The target is chloroplastic outer envelope pore protein 21 from Pentapetalae, a channel in the chloroplast's outer membrane.

Target sequence: METSLRYGKDSKALRIYAKEKIPIDSNTRLQVHGELDTRVGAPSYVSAMIRHFYPDLSASFGLGVQYDKHEKLRYTVRGKKVFPVTSTGLLSFNIKGRCEVDKEFKQRKSRGAAEFSWSIFNFQKDQDVRFKLGYEVVDKAPYMQIRENNWTVNADANGRWNVRYDL

The site spans strands and loops. Much of it is hydrophobic or aromatic, including target L5, L14, I16, L36, V40, W151, Y165 and L167, while the stretch from N122 to D128 offers polar and charged side chains. The design is a 74-residue minibinder.

Starting sequence: SPEFEGLSPEERERRARKYTRNAMDAYFMMIAVYEEYMRNRNSPESVRASLLLALDLMGKEFVRLVRMAIEAAQ

Predicted starting complex, target first:
């Protein structure tokens, strides 16, 4: 089980995140995740998704459901494609997308992004660092991510940010 | 831990410093969560319980990181 503590500008509340990945077969996983909002003392949402990985294509596809604190059910689809830039794959170009629809198929939220991802192991002797620089096409916003060991910071040009600590 | 088997003394020292740094980060995060818990002393029990859960998770992580640092240094 993967857990993290999360905090960001949008909610400004400490949140406890948990994810469990359950293998169905070598390329297919059931993922269940959710957040507990410590300001309210209650779950914000719970999500379940089946993801299928296409190793030959460096791609994945996911289909799932999400249930939020307002008892709204949404269907979720996501896809990702990785293009290695270097032969090691430490520098890559990623294209990813996500779409959510309510159960009545009337409200749709879409996201799409392209990003460069650069991983550096043993930076400054004992740090593993990953840097991402990308563009989110729906919000028309450049964004960045910096990860150092267990810390991850995200920020975009619209002034949104969040911080994550992986447990 | 088998993570450290076969590593040179220099590599073991690097791992010990990494885990020590991560343990220090966890400790400062525990202080931050504890301060938030104290700010919520009059809050509903569900809010207080969720902050205690966050503090418990950080405390367990801190102990794990300290143990890993000690094992790496052996």
């Amino acid at each position: 089980m993967e857990t993290s503590l999360r905090y960001g500008k949008d909610s400004k509340a400490l949140r406890i995140y948990a994810k469990e990945k359950i293998p169905i077969d070598s390329n297919t996983r059931l993922q269940v995740h959710g957040e507990l909002d410590t300001r309210v003392g209650a779950p914000s949402y719970v999500s379940a998704m089946i993801r299928h990985f296409y190793p030959d294509l460096s791609a994945s596809f996911g289909l799932g459901v999400q249930y939020d604190k307002h008892e709204k059910l949404r269907y979720t689809v996501r896809g990702k494609k990785v293009f290695p830039v270097t032969s090691t794959g430490l520098l890559s170009f990623n294209i990813k997308g996500r779409c959510e629809v309510d159960k009545e198929f009337k409200q749709r939220k879409s996201r799409g992004a392209a990003e460069f991802s650069w991983s550096i192991f043993n930076f400054q002797k004992d740090q593993d660092v990953r840097f991402k620089l990308g563009y989110e096409v729906v919000d028309k916003a450049p964004y960045m991510q910096i990860r150092e060991n267990n810390w991850t910071v995200n920020a975009d040009a619209n002034g949104r940010w969040n911080v994550r600590y992986d447990l | 831990s088998p993570e450290f088997e076969g590593l040179s003394p220099e590599e073991r020292e690097r791992r010990a410093r990494k885990y020590t740094r991560n343990a220090m980060d966890a400790y400062f995060m525990m202080i931050a969560v504890y301060e938030e818990y104290m700010r919520n002393r009059n809050s509903p029990e569900s809010v207080r319980a969720s902050l205690l859960l966050a503090l418990d998770l950080m405390g367990k992580e801190f102990v794990r990181l300290v143990r890993m640092a000690i094992e790496a240094a052996q």

Every structure and outcome here is computed rather than measured.

The binder starts with two helices against the site. On the first, R14 and R21 reach the target's polar stretch, D25 hydrogen-bonds to target W151, and M29 and V33 rest on target L5 and L14. The second helix, from S46 to E61, covers a largely hydrophobic surface running from target V40 and G41 to L167. Each round changes the best binder so far, the incumbent.

Round one makes the change E61→S, and predicted binding improves on the starting design. On the second helix, both glutamate and serine lie against target L167, so a small, uncharged side chain may simply suit that leucine better. Farther off, binder R21 gains contact with target Q127 and a salt bridge to target E148. This variant becomes the incumbent.

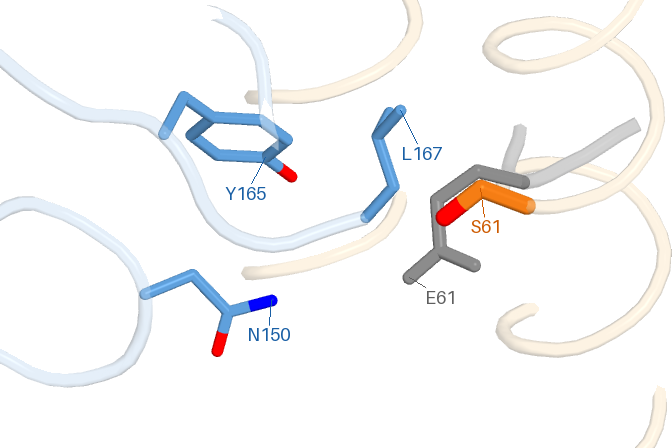
E61→S near target N150, Y165 and L167, with the old side chain in gray, the new one in orange and target residues in blue. Dashes in these pictures mark polar contacts in a single prediction; some don't hold up in repeat predictions, and the text doesn't count them.

Next comes A26→I, and the computed binding outlook is strongly positive. Alanine on the first helix only grazes target Y165, whereas isoleucine settles against it. The larger hydrocarbon probably fills space beside the aromatic ring. The gain comes even though binder R21, L57 and M58 lose touch with target Q127, L167 and Y165, respectively. I26 is carried forward.

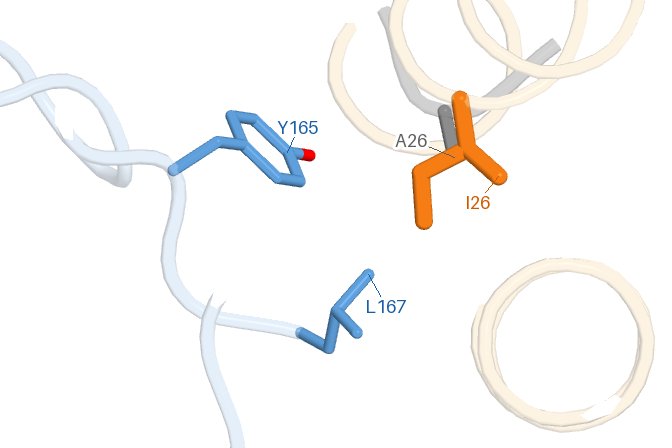
A26→I, shown with target Y165 and L167.

For M38→E, predicted binding moves in neither direction. Neither side chain at this first-helix position keeps contact with the target, which may be why adding a charge matters so little. Binder R14 slips away from target K125 at no evident cost. The incumbent stays.

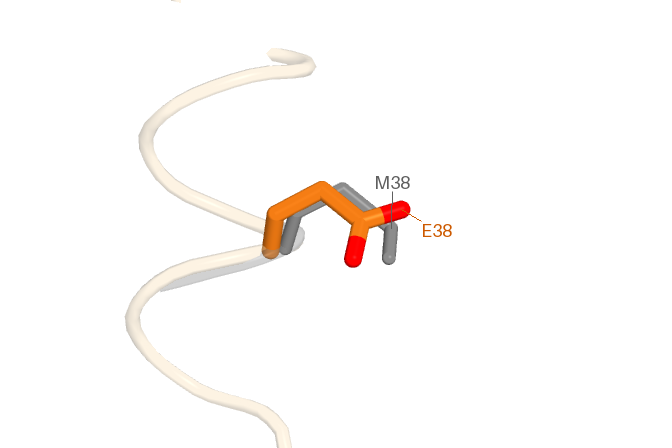
M38→E, with no target residue close enough to draw.

With F62→Y, the binder is expected to perform like the incumbent. The change adds a hydroxyl to a second-helix ring that has no lasting target contact before or after. The salt bridge from binder R21 to target E148 disappears, a hint that it contributes little. F62 is retained.

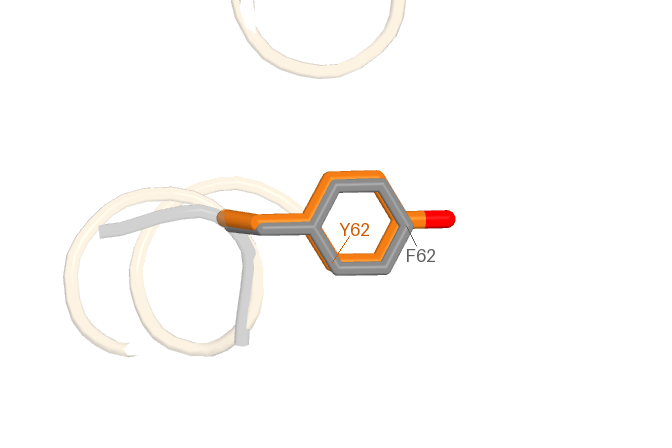
F62→Y, with no target residue within drawing range.

Round five tries R21→Q, and predicted binding is essentially unchanged. Arginine on the first helix pairs with target E148, while the shorter, neutral glutamine finds no steady partner. Binder R14 also loses contact with target K125. Salt bridges compete with water and often yield little net benefit, which could be the case here. The incumbent keeps R21.

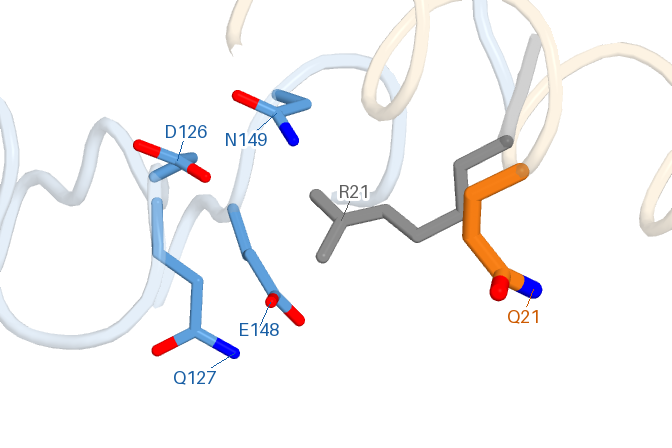
R21→Q beside target D126, Q127, E148 and N149.

For R14→D, the modelled outlook is neutral. This first-helix arginine lies against target N122, K125 and D126. Aspartate still touches K125, but puts its negative charge near that of D126, and binder D25 picks up packing against target W151. With both charges present, the target loop may have little preference for either. The change is not kept.

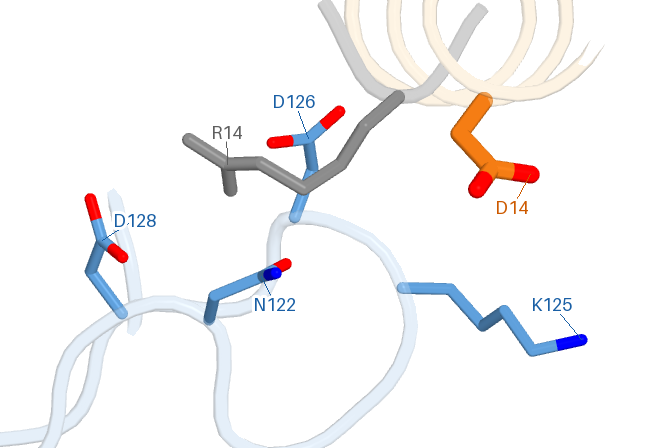
R14→D among target N122, K125, D126 and D128.

The change L65→N sends predicted binding upward. Neither leucine nor the polar asparagine holds a target contact from this second-helix position, so direct contacts do not explain the result. Elsewhere, binder R17 gains a salt bridge to target D126 and binder M58 meets target L167, while binder R14 leaves target K125. A subtle shift in how the helices sit is one possibility. N65 joins S61 and I26 in the incumbent.

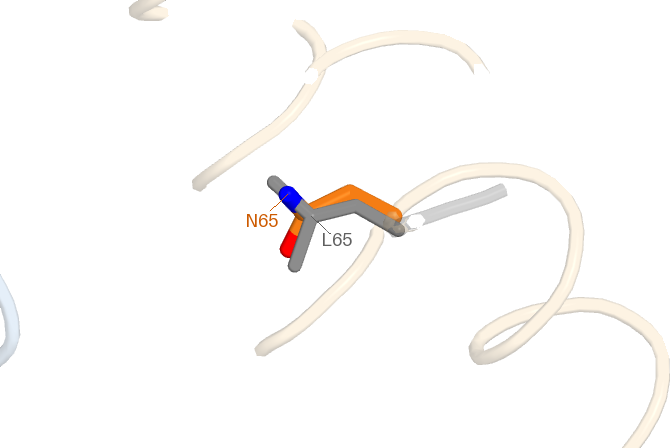
L65→N, with no target residue near enough to show.

Given M29→L, the binder is predicted to match the incumbent. By now this first-helix methionine rests against target W151 and Y165, and leucine does the same, suggesting that either hydrophobic side chain can cover the rings. Binder R14 and D25 gain contact with target K125 and Y165, respectively, and binder R17 loses its bridge to target D126. M29 stays.

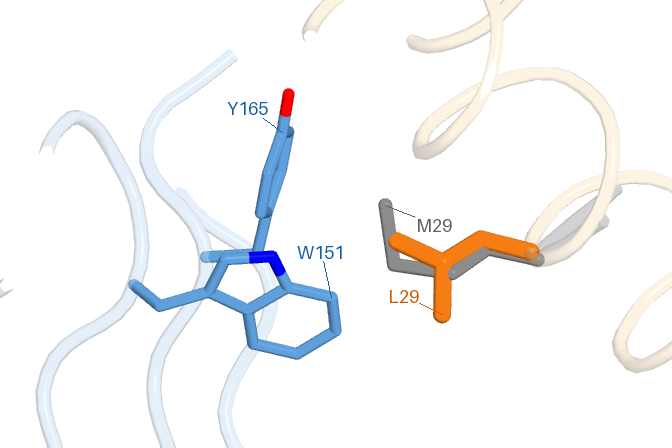
M29→L alongside target W151 and Y165.

Round nine brings S46→T, and computed binding is about the same. Both residues sit on the second helix against target G41, and threonine's extra methyl group finds no new partner. Binder R17 again gives up its salt bridge to target D126 without apparent penalty. The incumbent keeps serine.

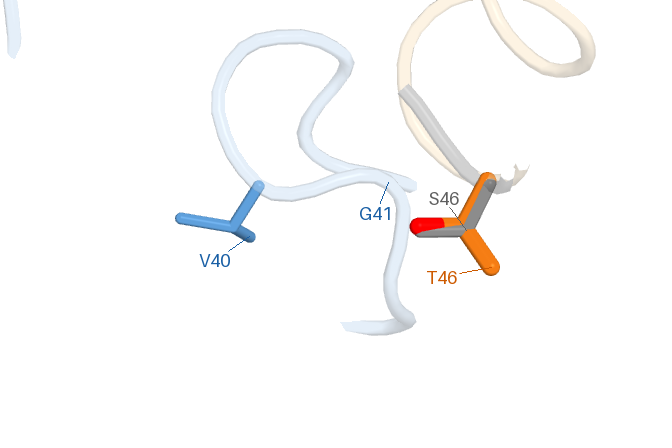
S46→T next to target V40 and G41.

For S61→I, the predicted binding outlook is negative. Isoleucine touches target L167 just as serine does, but neighbouring binder M58 loses its own contact with that leucine. Although a hydrophobic pairing looks attractive, the bulky, branched side chain may crowd this part of the second helix. S61 remains.

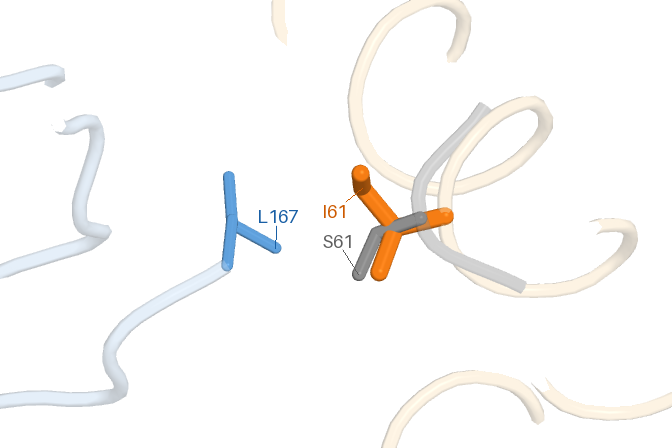
S61→I, shown with target L167.

With S61→A, modelled binding holds level. Alanine preserves the contact with target L167, so serine's hydroxyl seems dispensable. Since serine also fares better than glutamate and isoleucine, small size is the simplest reading of this position. The incumbent is unchanged.

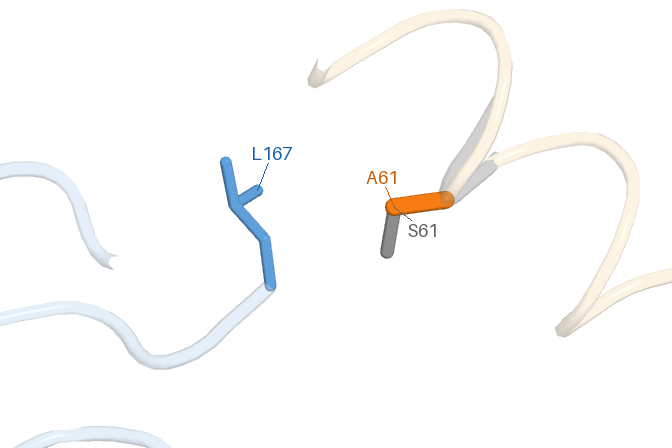
S61→A beside target L167.

Carrying M29→E, the binder is predicted to underperform the incumbent by a wide margin. Methionine lies against target W151 and Y165, but the glutamate variant cannot be placed reliably on the target, so its contacts are unknown. The likely problem is the cost of burying a negative charge against aromatic rings, which fits leucine being tolerated here. The change is dropped.

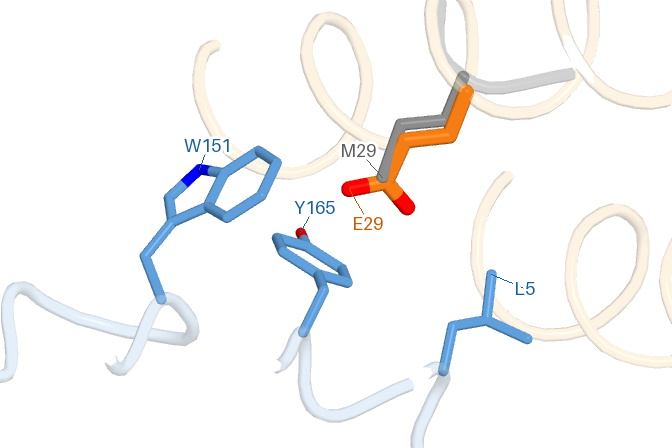
M29→E laid onto the earlier design's pose, with target L5, W151 and Y165.

Round thirteen tests R21→M, and predicted binding is comparable to the incumbent's. At this stage the arginine only brushes target D126, Q127 and N149, and methionine makes no stable contact. Binder N22 gains a hydrogen bond to target N149. As with glutamine, removing the charge appears to cost little. R21 is retained.

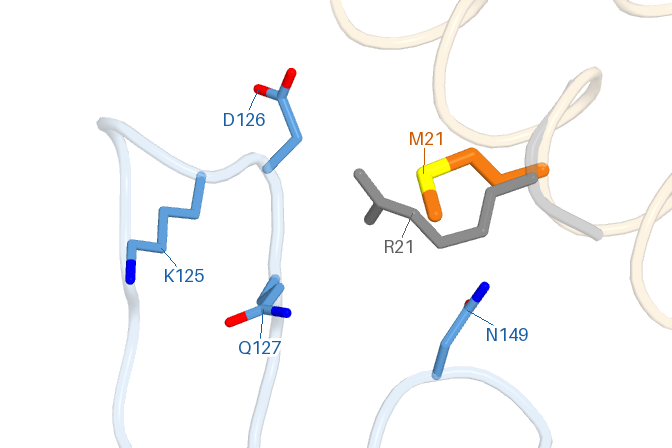
R21→M near target K125, D126, Q127 and N149.

For L53→W, the expected effect on binding is neutral. Leucine on the second helix contacts target I16, and tryptophan reaches both I16 and L36. There seems to be room for the large ring, but the added contact brings no clear benefit, and leucine stays.

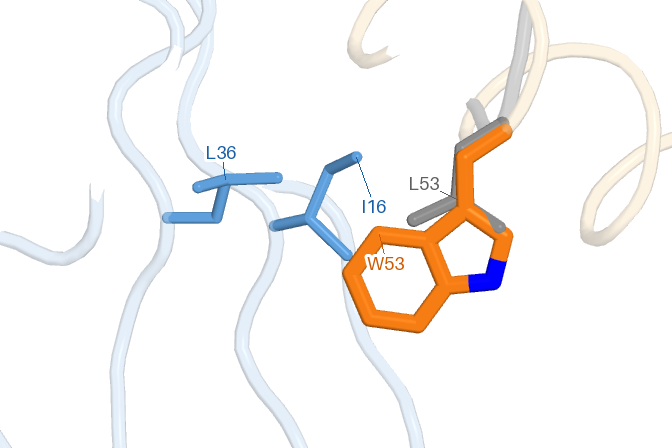
L53→W with target I16 and L36.

The change R14→A leaves predicted binding roughly where it was. In the incumbent, arginine hydrogen-bonds to target N122, leans on D126 and forms a salt bridge with D128. Alanine trades all that for a contact with target K125. Together with the aspartate result, this suggests that even an elaborate polar network can add little. The incumbent stands.

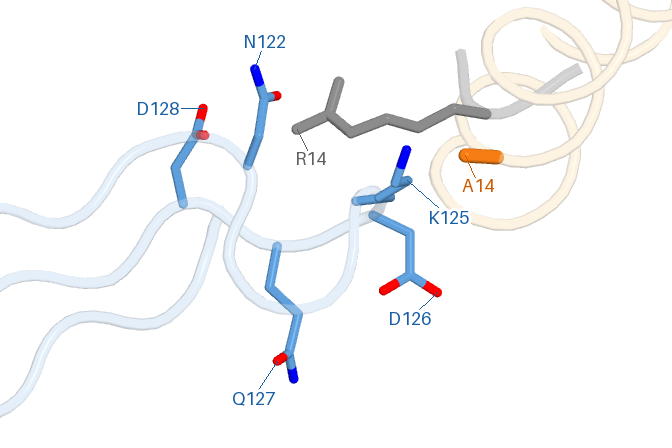
R14→A among target N122, K125, D126, Q127 and D128.

The best design overall combines E61→S, A26→I and L65→N. Its predicted binding is far better than the starting design's, and its interface is modelled with confidence.

Final sequence: SPEFEGLSPEERERRARKYTRNAMDIYFMMIAVYEEYMRNRNSPESVRASLLLALDLMGKSFVRNVRMAIEAAQ

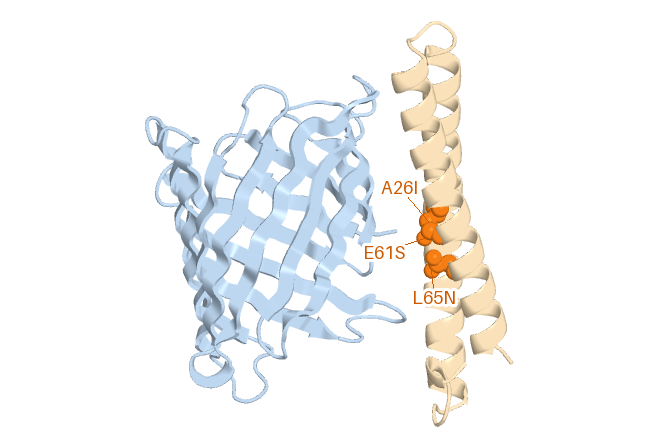
The whole final complex, with the target in pale blue, the binder in pale orange and the changed side chains I26, S61 and N65 as orange spheres.

Above all, the predictions favor hydrophobic cover for target W151 and Y165: isoleucine over alanine at binder position 26, and methionine or leucine at 29. Beside target L167, they favor a small residue at binder position 61, either serine or alanine. They also prefer asparagine to leucine at 65, for reasons that remain unclear.

The rest of the modelled interface uses hydrophobic side chains at binder V33, V47, L51, L53, A54 and M58, with hydrogen bonds from binder D25 to target W151 and from binder S50 and R64 to the target backbone. Of these, only position 53 is varied, and it accepts tryptophan. Binder positions 14 and 21 tolerate quite different chemistry, so their salt bridges look optional. What the predictions advise against is a negative charge at binder position 29 and a larger side chain at 61.